Student: The target is a CpXC domain-containing protein from Clostridia: MGLWGKDIARTKYVGQVYVDQLSSVKKEKETLQRIAVRCENCGNNDYYSIYETSRLFRVLNISLVQCDTVYYFSCPECNFGFKLELEEFKVLEQIALINSKYLEGHISKSEFESSLRSM

The starting nanobody, numbered sequentially along its chain, is: QVQLQESGGGLVQAGGSLRLSCAASGRTSSLYLMGWFRQAPGTEREFVAAINLDDDRTYYADSVKGRFTISIDKAKNTVYLQMNSLKPEDTAVYYCAADRTGFISNEMDYWGQGTQVTVSS

Predicted structure:
């Protein structure tokens, strides 16, 4: 009578971080020191995608219970990446948010540059 | 909760072929990705190949593209790595790995014990 359902991984796209931005932030913050600035698998040096994955399992094939959350910094060309520690994710998430606001037209170029600088 | 068992390693001459197998057991319904990594003495472990279990997309390291092929028998929960045109540089311990997400990383959730592949010149 095994009634356990399949575990589910639900992945949320958080945004993207450009290699130039990563390089600049690494000069000022030790938090990101272990994060490579170019993809070690394919050599991509444009941008990385940030994801948050919630791992869930079913209880009696009815309810989903969240087991944990993991954060990924991933190469969009080859899917190779890094699992991020929470502190790394927080920094990268802020950069990705600023990028999204600018790309979507919610802030000016001046506001965009100022926001990145104040990080 | 998931156990991975590799087999098929051994000694082979350069230019030869070898097929590795990795059988998964336990809570395999949680797996979204399976693949292979390798590590030569004095180096960091490196990605070789992976397959996404939902959409069957395959991924390869540049160093093995065109020579290695990953495949899966889902009924047996077994992943295969067909290695052709082997070079001495392919000598390493090969590890099967699996993850509960579709992402490839050096921090996969599950790892096998490894199987030695030695390619002689």
């Amino acid at each position: 009578m095994g009634l356990w359902g399949k575990d589910i991984a639900r992945t949320k796209y958080v945004g993207q971080v450009y290699v130039d931005q990563l390089s600049s932030v690494k000069k000022e913050k030790e938090t990101l020191q272990r994060i490579a600035v170019r993809c070690e698998n394919c050599g991509n040096n444009d941008y990385y995608s940030i994801y948050e994955t919630s791992r869930l399992f079913r209880v009696l094939n009815i309810s989903l219970v969240q087991c944990d959350t993991v954060y990924y910094f991933s190469c969009p060309e080859c899917n190779f990446g890094f699992k991020l520690e929470l502190e790394e994710f927080k920094v990268l998430e802020q950069i990705a948010l600023i990028n999204s606001k600018y790309l979507e037209g919610h802030i000016s170029k001046s506001e965009f540059e100022s926001s990145l600088r104040s990080m | 909760q998931v156990q991975l068992q590799e087999s098929g390693g051994g000694l082979v001459q350069a230019g030869g072929s070898l097929r590795l197998s990795c059988a998964a057991s336990g809570r395999t319904s949680s797996l979204y990705l399976m693949g292979w990594f390798r590590q030569a003495p004095g180096t960091e472990r490196e990605f070789v190949a992976a397959i996404n279990l939902d959409d069957d997309r395959t991924y390869y390291a540049d160093s093995v593209k065109g020579r290695f092929t990953i495949s899966i028998d889902k009924a047996k929960n077994t992943v295969y790595l067909q290695m052709n045109s082997l070079k001495p540089e392919d000598t390493a311990v090969y590890y099967c790995a699996a993850d509960r997400t579709g992402f490839i990383s050096n921090e996969m959730d599950y790892w096998g014990q490894g199987t030695q592949v030695t390619v002689s010149s």

Tutor: All structures and outcomes here come from computed models of the complex, not from measurements.

Student: What happens on changing the binder's phenylalanine 103 to tyrosine?

Tutor: Predicted affinity is far lower, and the variant has no reliable placement. Phe103, in CDR3, rests against the target's Thr11, Tyr51, Tyr72 and Ser74. That strand surface may have little room for an added hydroxyl.

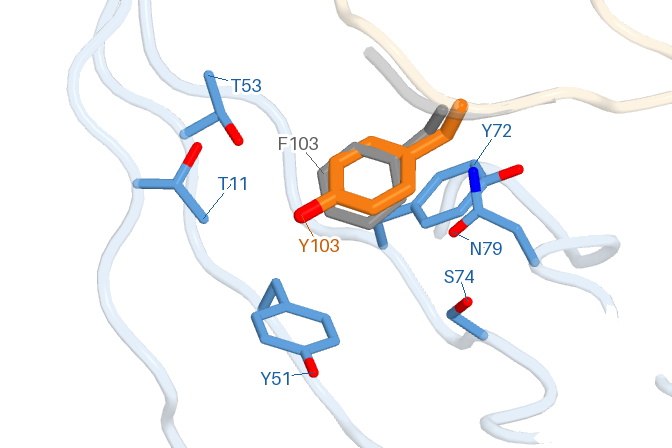
Phenylalanine 103 to tyrosine near target Tyr51 and Tyr72, with the old side chain gray, the new orange and target residues blue. Only one of the repeated predictions is pictured each time, with dashes for its possible hydrogen bonds; the text counts only contacts that most of the models share.

Student: And tyrosine 59 to methionine, with isoleucine 104 to serine?

Tutor: This variant is predicted to bind far worse, with an uncertain pose. Tyr59 in CDR2 touches target Asn79, while Ile104 lies against Asn79 and Phe80 and hydrogen-bonds to Gly81, backbone to backbone. Serine offers less nonpolar surface, but either mutation could be responsible.

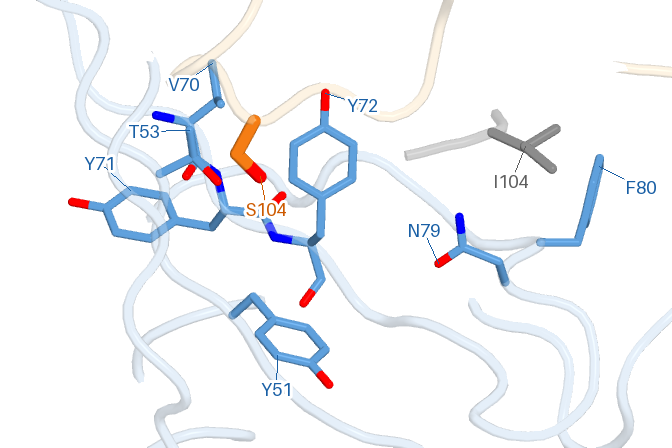
Isoleucine 104 to serine, overlaid on the earlier pose near target Asn79 and Phe80.

Student: What about phenylalanine 103 to glutamate?

Tutor: It is a far poorer predicted binder, with no dependable pose. Glutamate replaces the ring that meets the target's two tyrosines with a charge, probably costly to bury there.

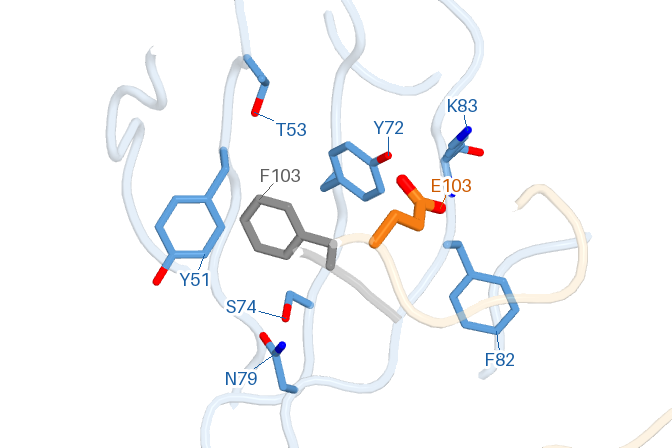
Phenylalanine 103 to glutamate, overlaid near target Tyr51 and Tyr72.

Student: Tyrosine 32 to glutamate, plus phenylalanine 103 to tryptophan?

Tutor: Predicted affinity falls sharply, and the docking is uncertain. Tyr32 in CDR1 touches target Lys6 and Ala9 and hydrogen-bonds to Asp7's backbone. Glutamate might be repelled by Asp7, or tryptophan might crowd the strands.

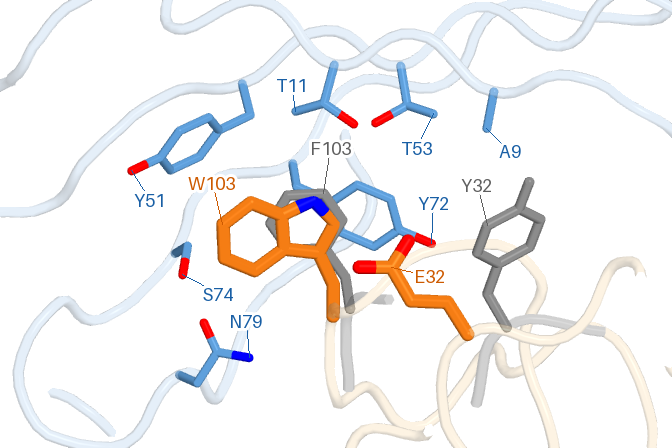
Tyrosine 32 to glutamate and phenylalanine 103 to tryptophan, with target Ala9, Tyr51 and Tyr72.

Student: How does aspartate 109 to glutamine fare?

Tutor: It is predicted to bind much worse and finds no convincing pose. Asp109 in CDR3 forms salt bridges with target Arg55 and Lys83. Neutral glutamine cannot, which suggests the charge matters.

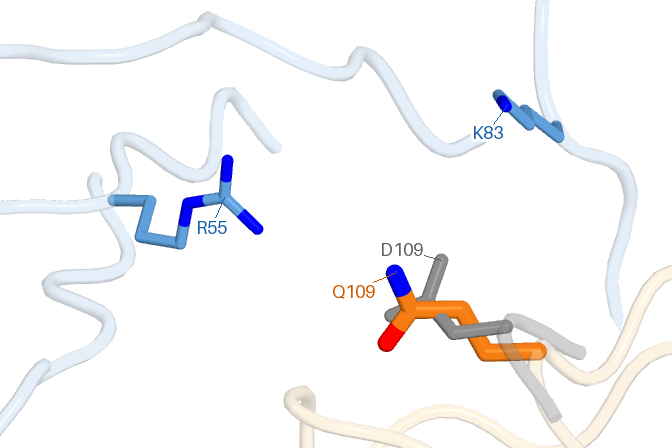
Aspartate 109 to glutamine beside target Arg55 and Lys83.

Student: And serine 105 to leucine?

Tutor: Predicted affinity is much lower, with the placement unresolved. Ser105 only grazes target Tyr72 and the stretch from Phe80 to Lys83. A larger side chain may not fit with CDR3 arranged as it is in this design.

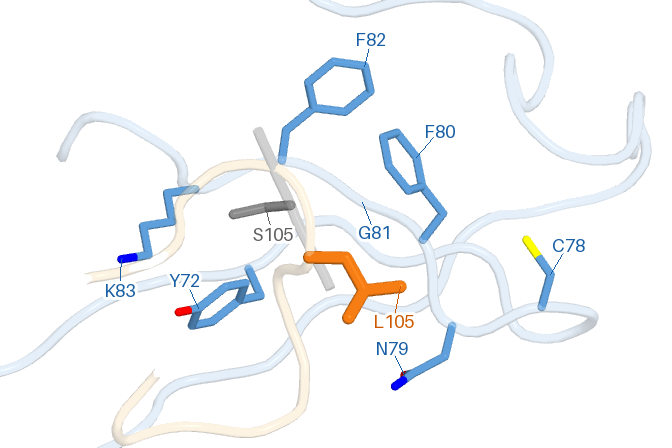
Serine 105 to leucine, overlaid near target Tyr72, Gly81 and Phe82.

Student: Serine 29 to arginine, arginine 100 to leucine and phenylalanine 103 to threonine?

Tutor: Together they make a much poorer predicted binder, without a trustworthy pose. Ser29 in CDR1 only brushes target Lys6 and Asp7. Replacing Arg100 removes a like charge beside target Arg55, but also alters their packing, and threonine lacks Phe103's ring. These effects cannot be separated.

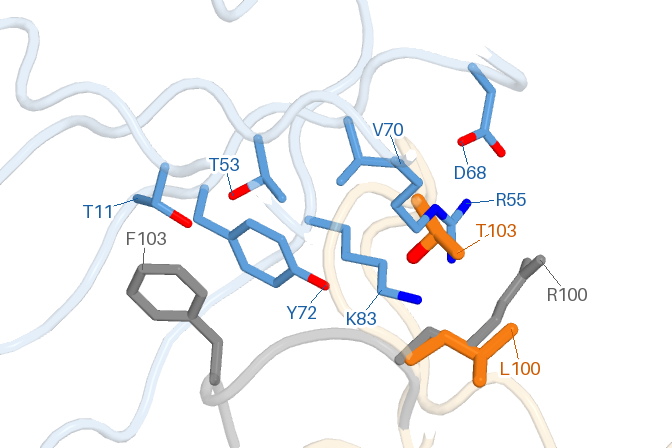
Arginine 100 to leucine and phenylalanine 103 to threonine, overlaid near target Arg55 and Tyr72.

Student: Serine 29 to leucine, phenylalanine 103 to tryptophan and isoleucine 104 to valine?

Tutor: The variant is predicted to bind far worse, and its position is unclear. Enlarging residue 103 while shortening 104 could spoil the fit against target Tyr72 and Phe80, though Leu29 may contribute.

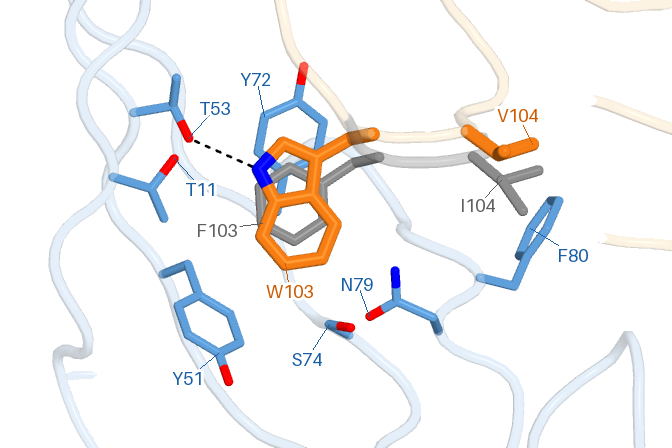
Phenylalanine 103 to tryptophan and isoleucine 104 to valine, near target Tyr72 and Phe80.

Student: Threonine 101 to tyrosine, phenylalanine 103 to tyrosine and serine 105 to glutamine?

Tutor: Predicted affinity drops steeply, with no settled pose. Thr101 touches target Thr53 and hydrogen-bonds to Tyr72, where a bulky ring might clash. Tyr103 is already heavily disfavored alone, so this says little about the other two. The starting design remains the running best.

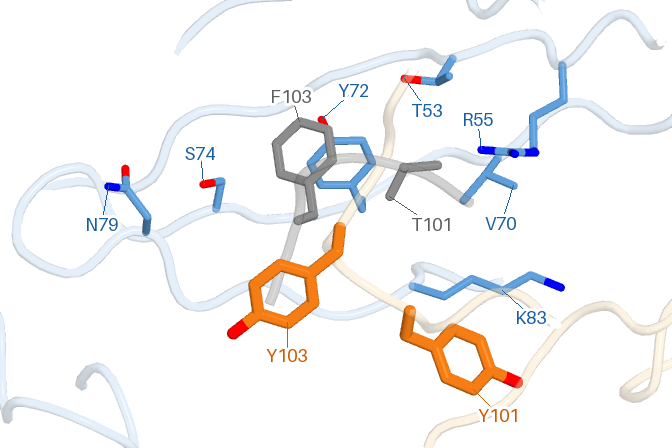
Threonine 101 and phenylalanine 103 each to tyrosine, near target Thr53 and Tyr72.

Student: What does glycine 102 to proline do?

Tutor: It gives a better predicted binder and becomes the running best. Proline keeps the backbone hydrogen bond to target Asn79, and the binder's Ser105 now rests against Phe82. Proline restricts backbone motion, so it may hold CDR3 in a suitable shape.

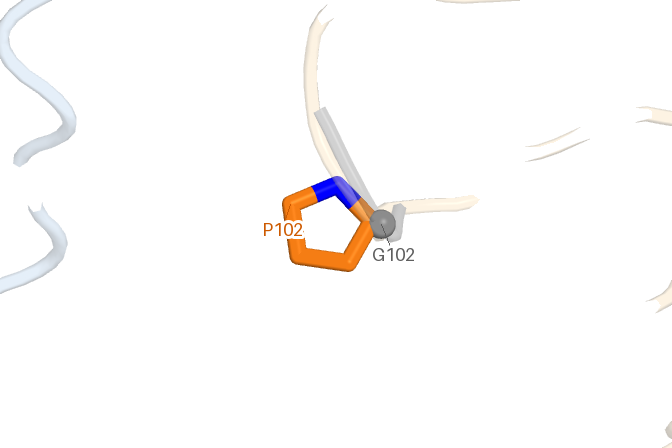
Glycine 102 to proline in the binder.

Student: On that design, tyrosine 59 to asparagine with serine 105 to leucine?

Tutor: Predicted affinity is higher, so both carry forward. Asn59 keeps tyrosine's contact with target Cys78 but loses Asn79, and residue 105 trades Phe82 for Tyr72 and Gly81.

The binder shifts. Its Asn52 hydrogen-bonds to Asn79, its Arg57 to Pro76's backbone, and Arg100 replaces Arg27 as Asp7's salt-bridge partner. Tyr32 loses its Lys6 and Asp7 contacts. Leu105 fares badly alone in the starting design, so its effect apparently depends on Pro102, Asn59 or both.

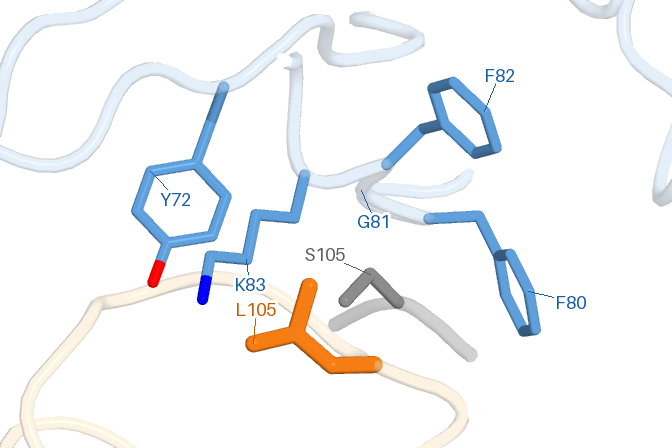
Serine 105 to leucine beside target Tyr72, Gly81 and Phe82.

Student: Then threonine 101 to glycine and leucine 105 to threonine?

Tutor: This variant is predicted to bind worse than the running best and is dropped. Gly101 hydrogen-bonds to target Tyr72 through its backbone but loses threonine's packing there, while Thr105 adds Phe82. The pose moves, losing the new links from Asn52, Arg57 and Arg100. Arg27 regains Asp7, and the binder's Asp99 engages Tyr72 and Lys83. With such mixed changes, the contacts leave the decline unexplained.

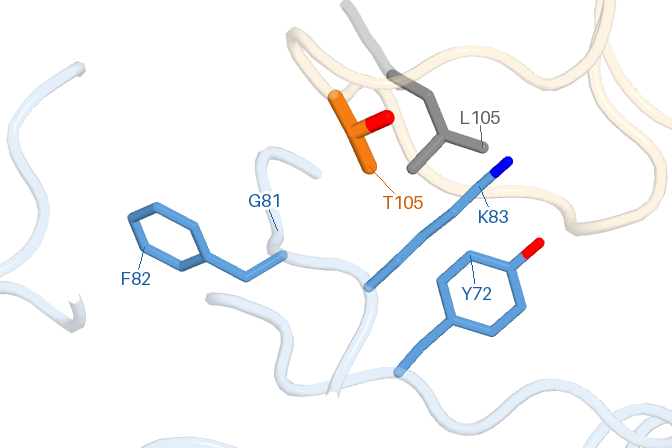
Leucine 105 to threonine near target Tyr72 and Phe82.

Student: What about asparagine 59 to tyrosine, threonine 101 to serine and leucine 105 to threonine?

Tutor: That is a better predicted binder, and the new running best. Tyr59 regains target Asn79, Ser101 both touches and hydrogen-bonds to Tyr72, and Thr105 meets Tyr72, Gly81 and Phe82. The pose shifts, giving up the same Asn52, Arg57 and Arg100 links, while Arg27, Ser30 and Tyr32 engage Asp7. The previous variant also has Thr105, so the difference between them lies with Tyr59, Ser101 or both.

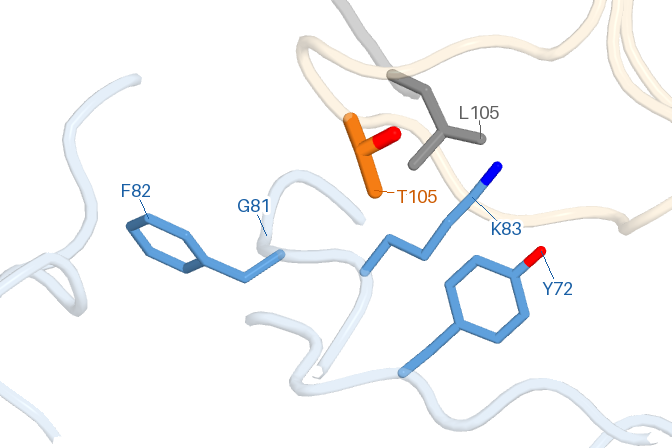
Leucine 105 to threonine with target Tyr72, Gly81, Phe82 and Lys83.

Student: Serine 29 to tyrosine, leucine 31 to aspartate and proline 102 to histidine?

Tutor: Predicted affinity is lower, so the running best stands. Residue 29 trades target Lys6 for Asp7 and Ile8, hydrogen-bonding to Asp7. Asp31 skims Ala9, where leucine had no steady contact. His102 keeps the Asn79 bond, and Asp99 gains a salt bridge to Lys83. However, Ser30 leaves Asp7, and Tyr32 loses its hydrogen bonds to the backbone of Asp7 and Ala9. Those losses, or losing proline's stiffness, may outweigh the gains.

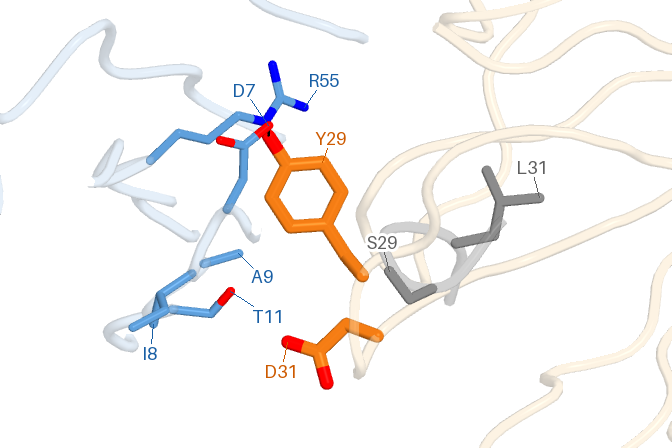
Serine 29 to tyrosine and leucine 31 to aspartate near target Asp7, Ile8 and Ala9, with the old binder overlaid on the new pose.

Student: And threonine 105 to asparagine?

Tutor: It is a far poorer predicted binder, lacking a credible pose. Threonine's compact, branched side chain fits against target Tyr72, Gly81 and Phe82. A more polar amide probably suits that aromatic neighborhood less well.

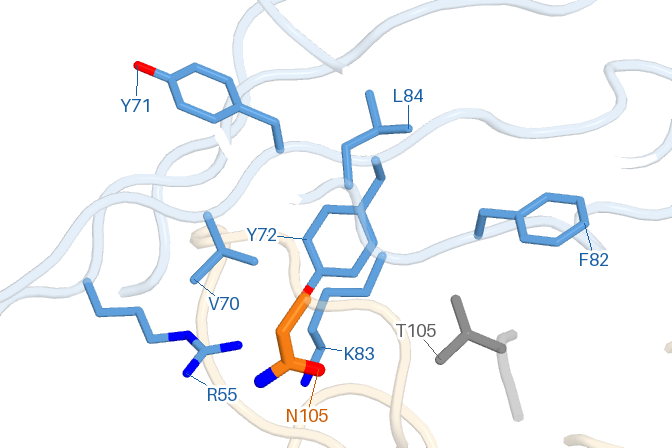
Threonine 105 to asparagine, overlaid near target Tyr72 and Phe82.

Student: Serine 101 to isoleucine, phenylalanine 103 to tyrosine and glutamate 107 to aspartate?

Tutor: This one is predicted to bind much worse, in a shifted pose. Ile101 touches target Val70, Tyr72 and Lys83 but loses the Tyr72 hydrogen bond. Tyr103 leaves Thr11 and Tyr51 for Asn79 and Phe80. The shorter Asp107 keeps its backbone bond to Lys83 but loses the packing there and the Arg34 salt bridge. Ser30 and Tyr32 also lose contacts, and new salt bridges from Asp99 to Lys83 and Arg100 to Asp68 apparently cannot compensate.

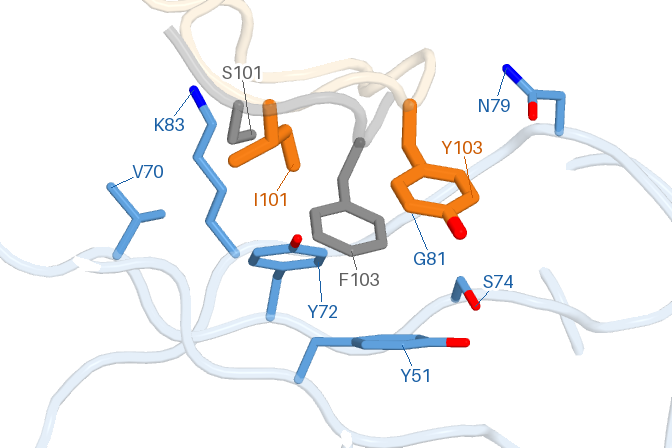
Serine 101 to isoleucine and phenylalanine 103 to tyrosine, near target Val70, Tyr72 and Asn79.

Student: Which design is best overall?

Tutor: The one with Ser101, Pro102 and Thr105, and the original Tyr59. It is a far better predicted binder than the start, with a confidently modelled interface: QVQLQESGGGLVQAGGSLRLSCAASGRTSSLYLMGWFRQAPGTEREFVAAINLDDDRTYYADSVKGRFTISIDKAKNTVYLQMNSLKPEDTAVYYCAADRSPFITNEMDYWGQGTQVTVSS

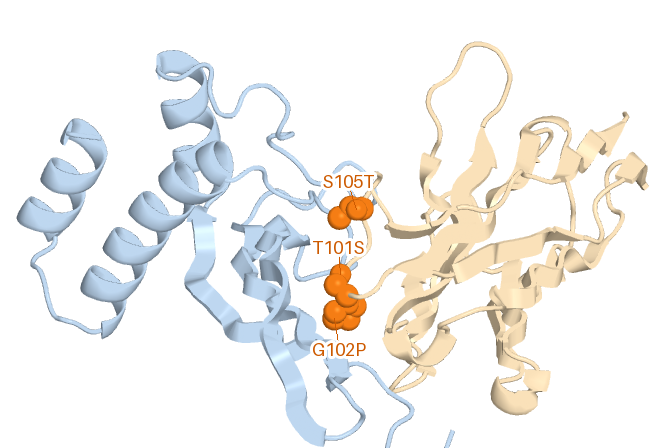
The final complex, target pale blue and binder pale orange, with side chains that differ from the start as orange spheres.

Student: So what does this target want from a binder?

Tutor: The predictions favor a closely fitted CDR3: a small hydroxyl side chain at 101 for target Tyr72, proline at 102, phenylalanine at 103 against Tyr51 and Tyr72, isoleucine at 104 against Phe80, and threonine at 105 beside Phe82. Acidic Glu107 and Asp109 meet the target's Arg34, Arg55 and Lys83. Outside CDR3, Tyr59 covers Cys78 and Asn79, while Arg27 and Tyr32 hold the region around Asp7.

The predictions disfavor replacing Phe103, neutralizing Asp109 or putting asparagine at 105, and leucine there is tolerated only in some settings. Support for Ser101, Ile104, Glu107 and both tyrosines is less direct, since they change only alongside other mutations.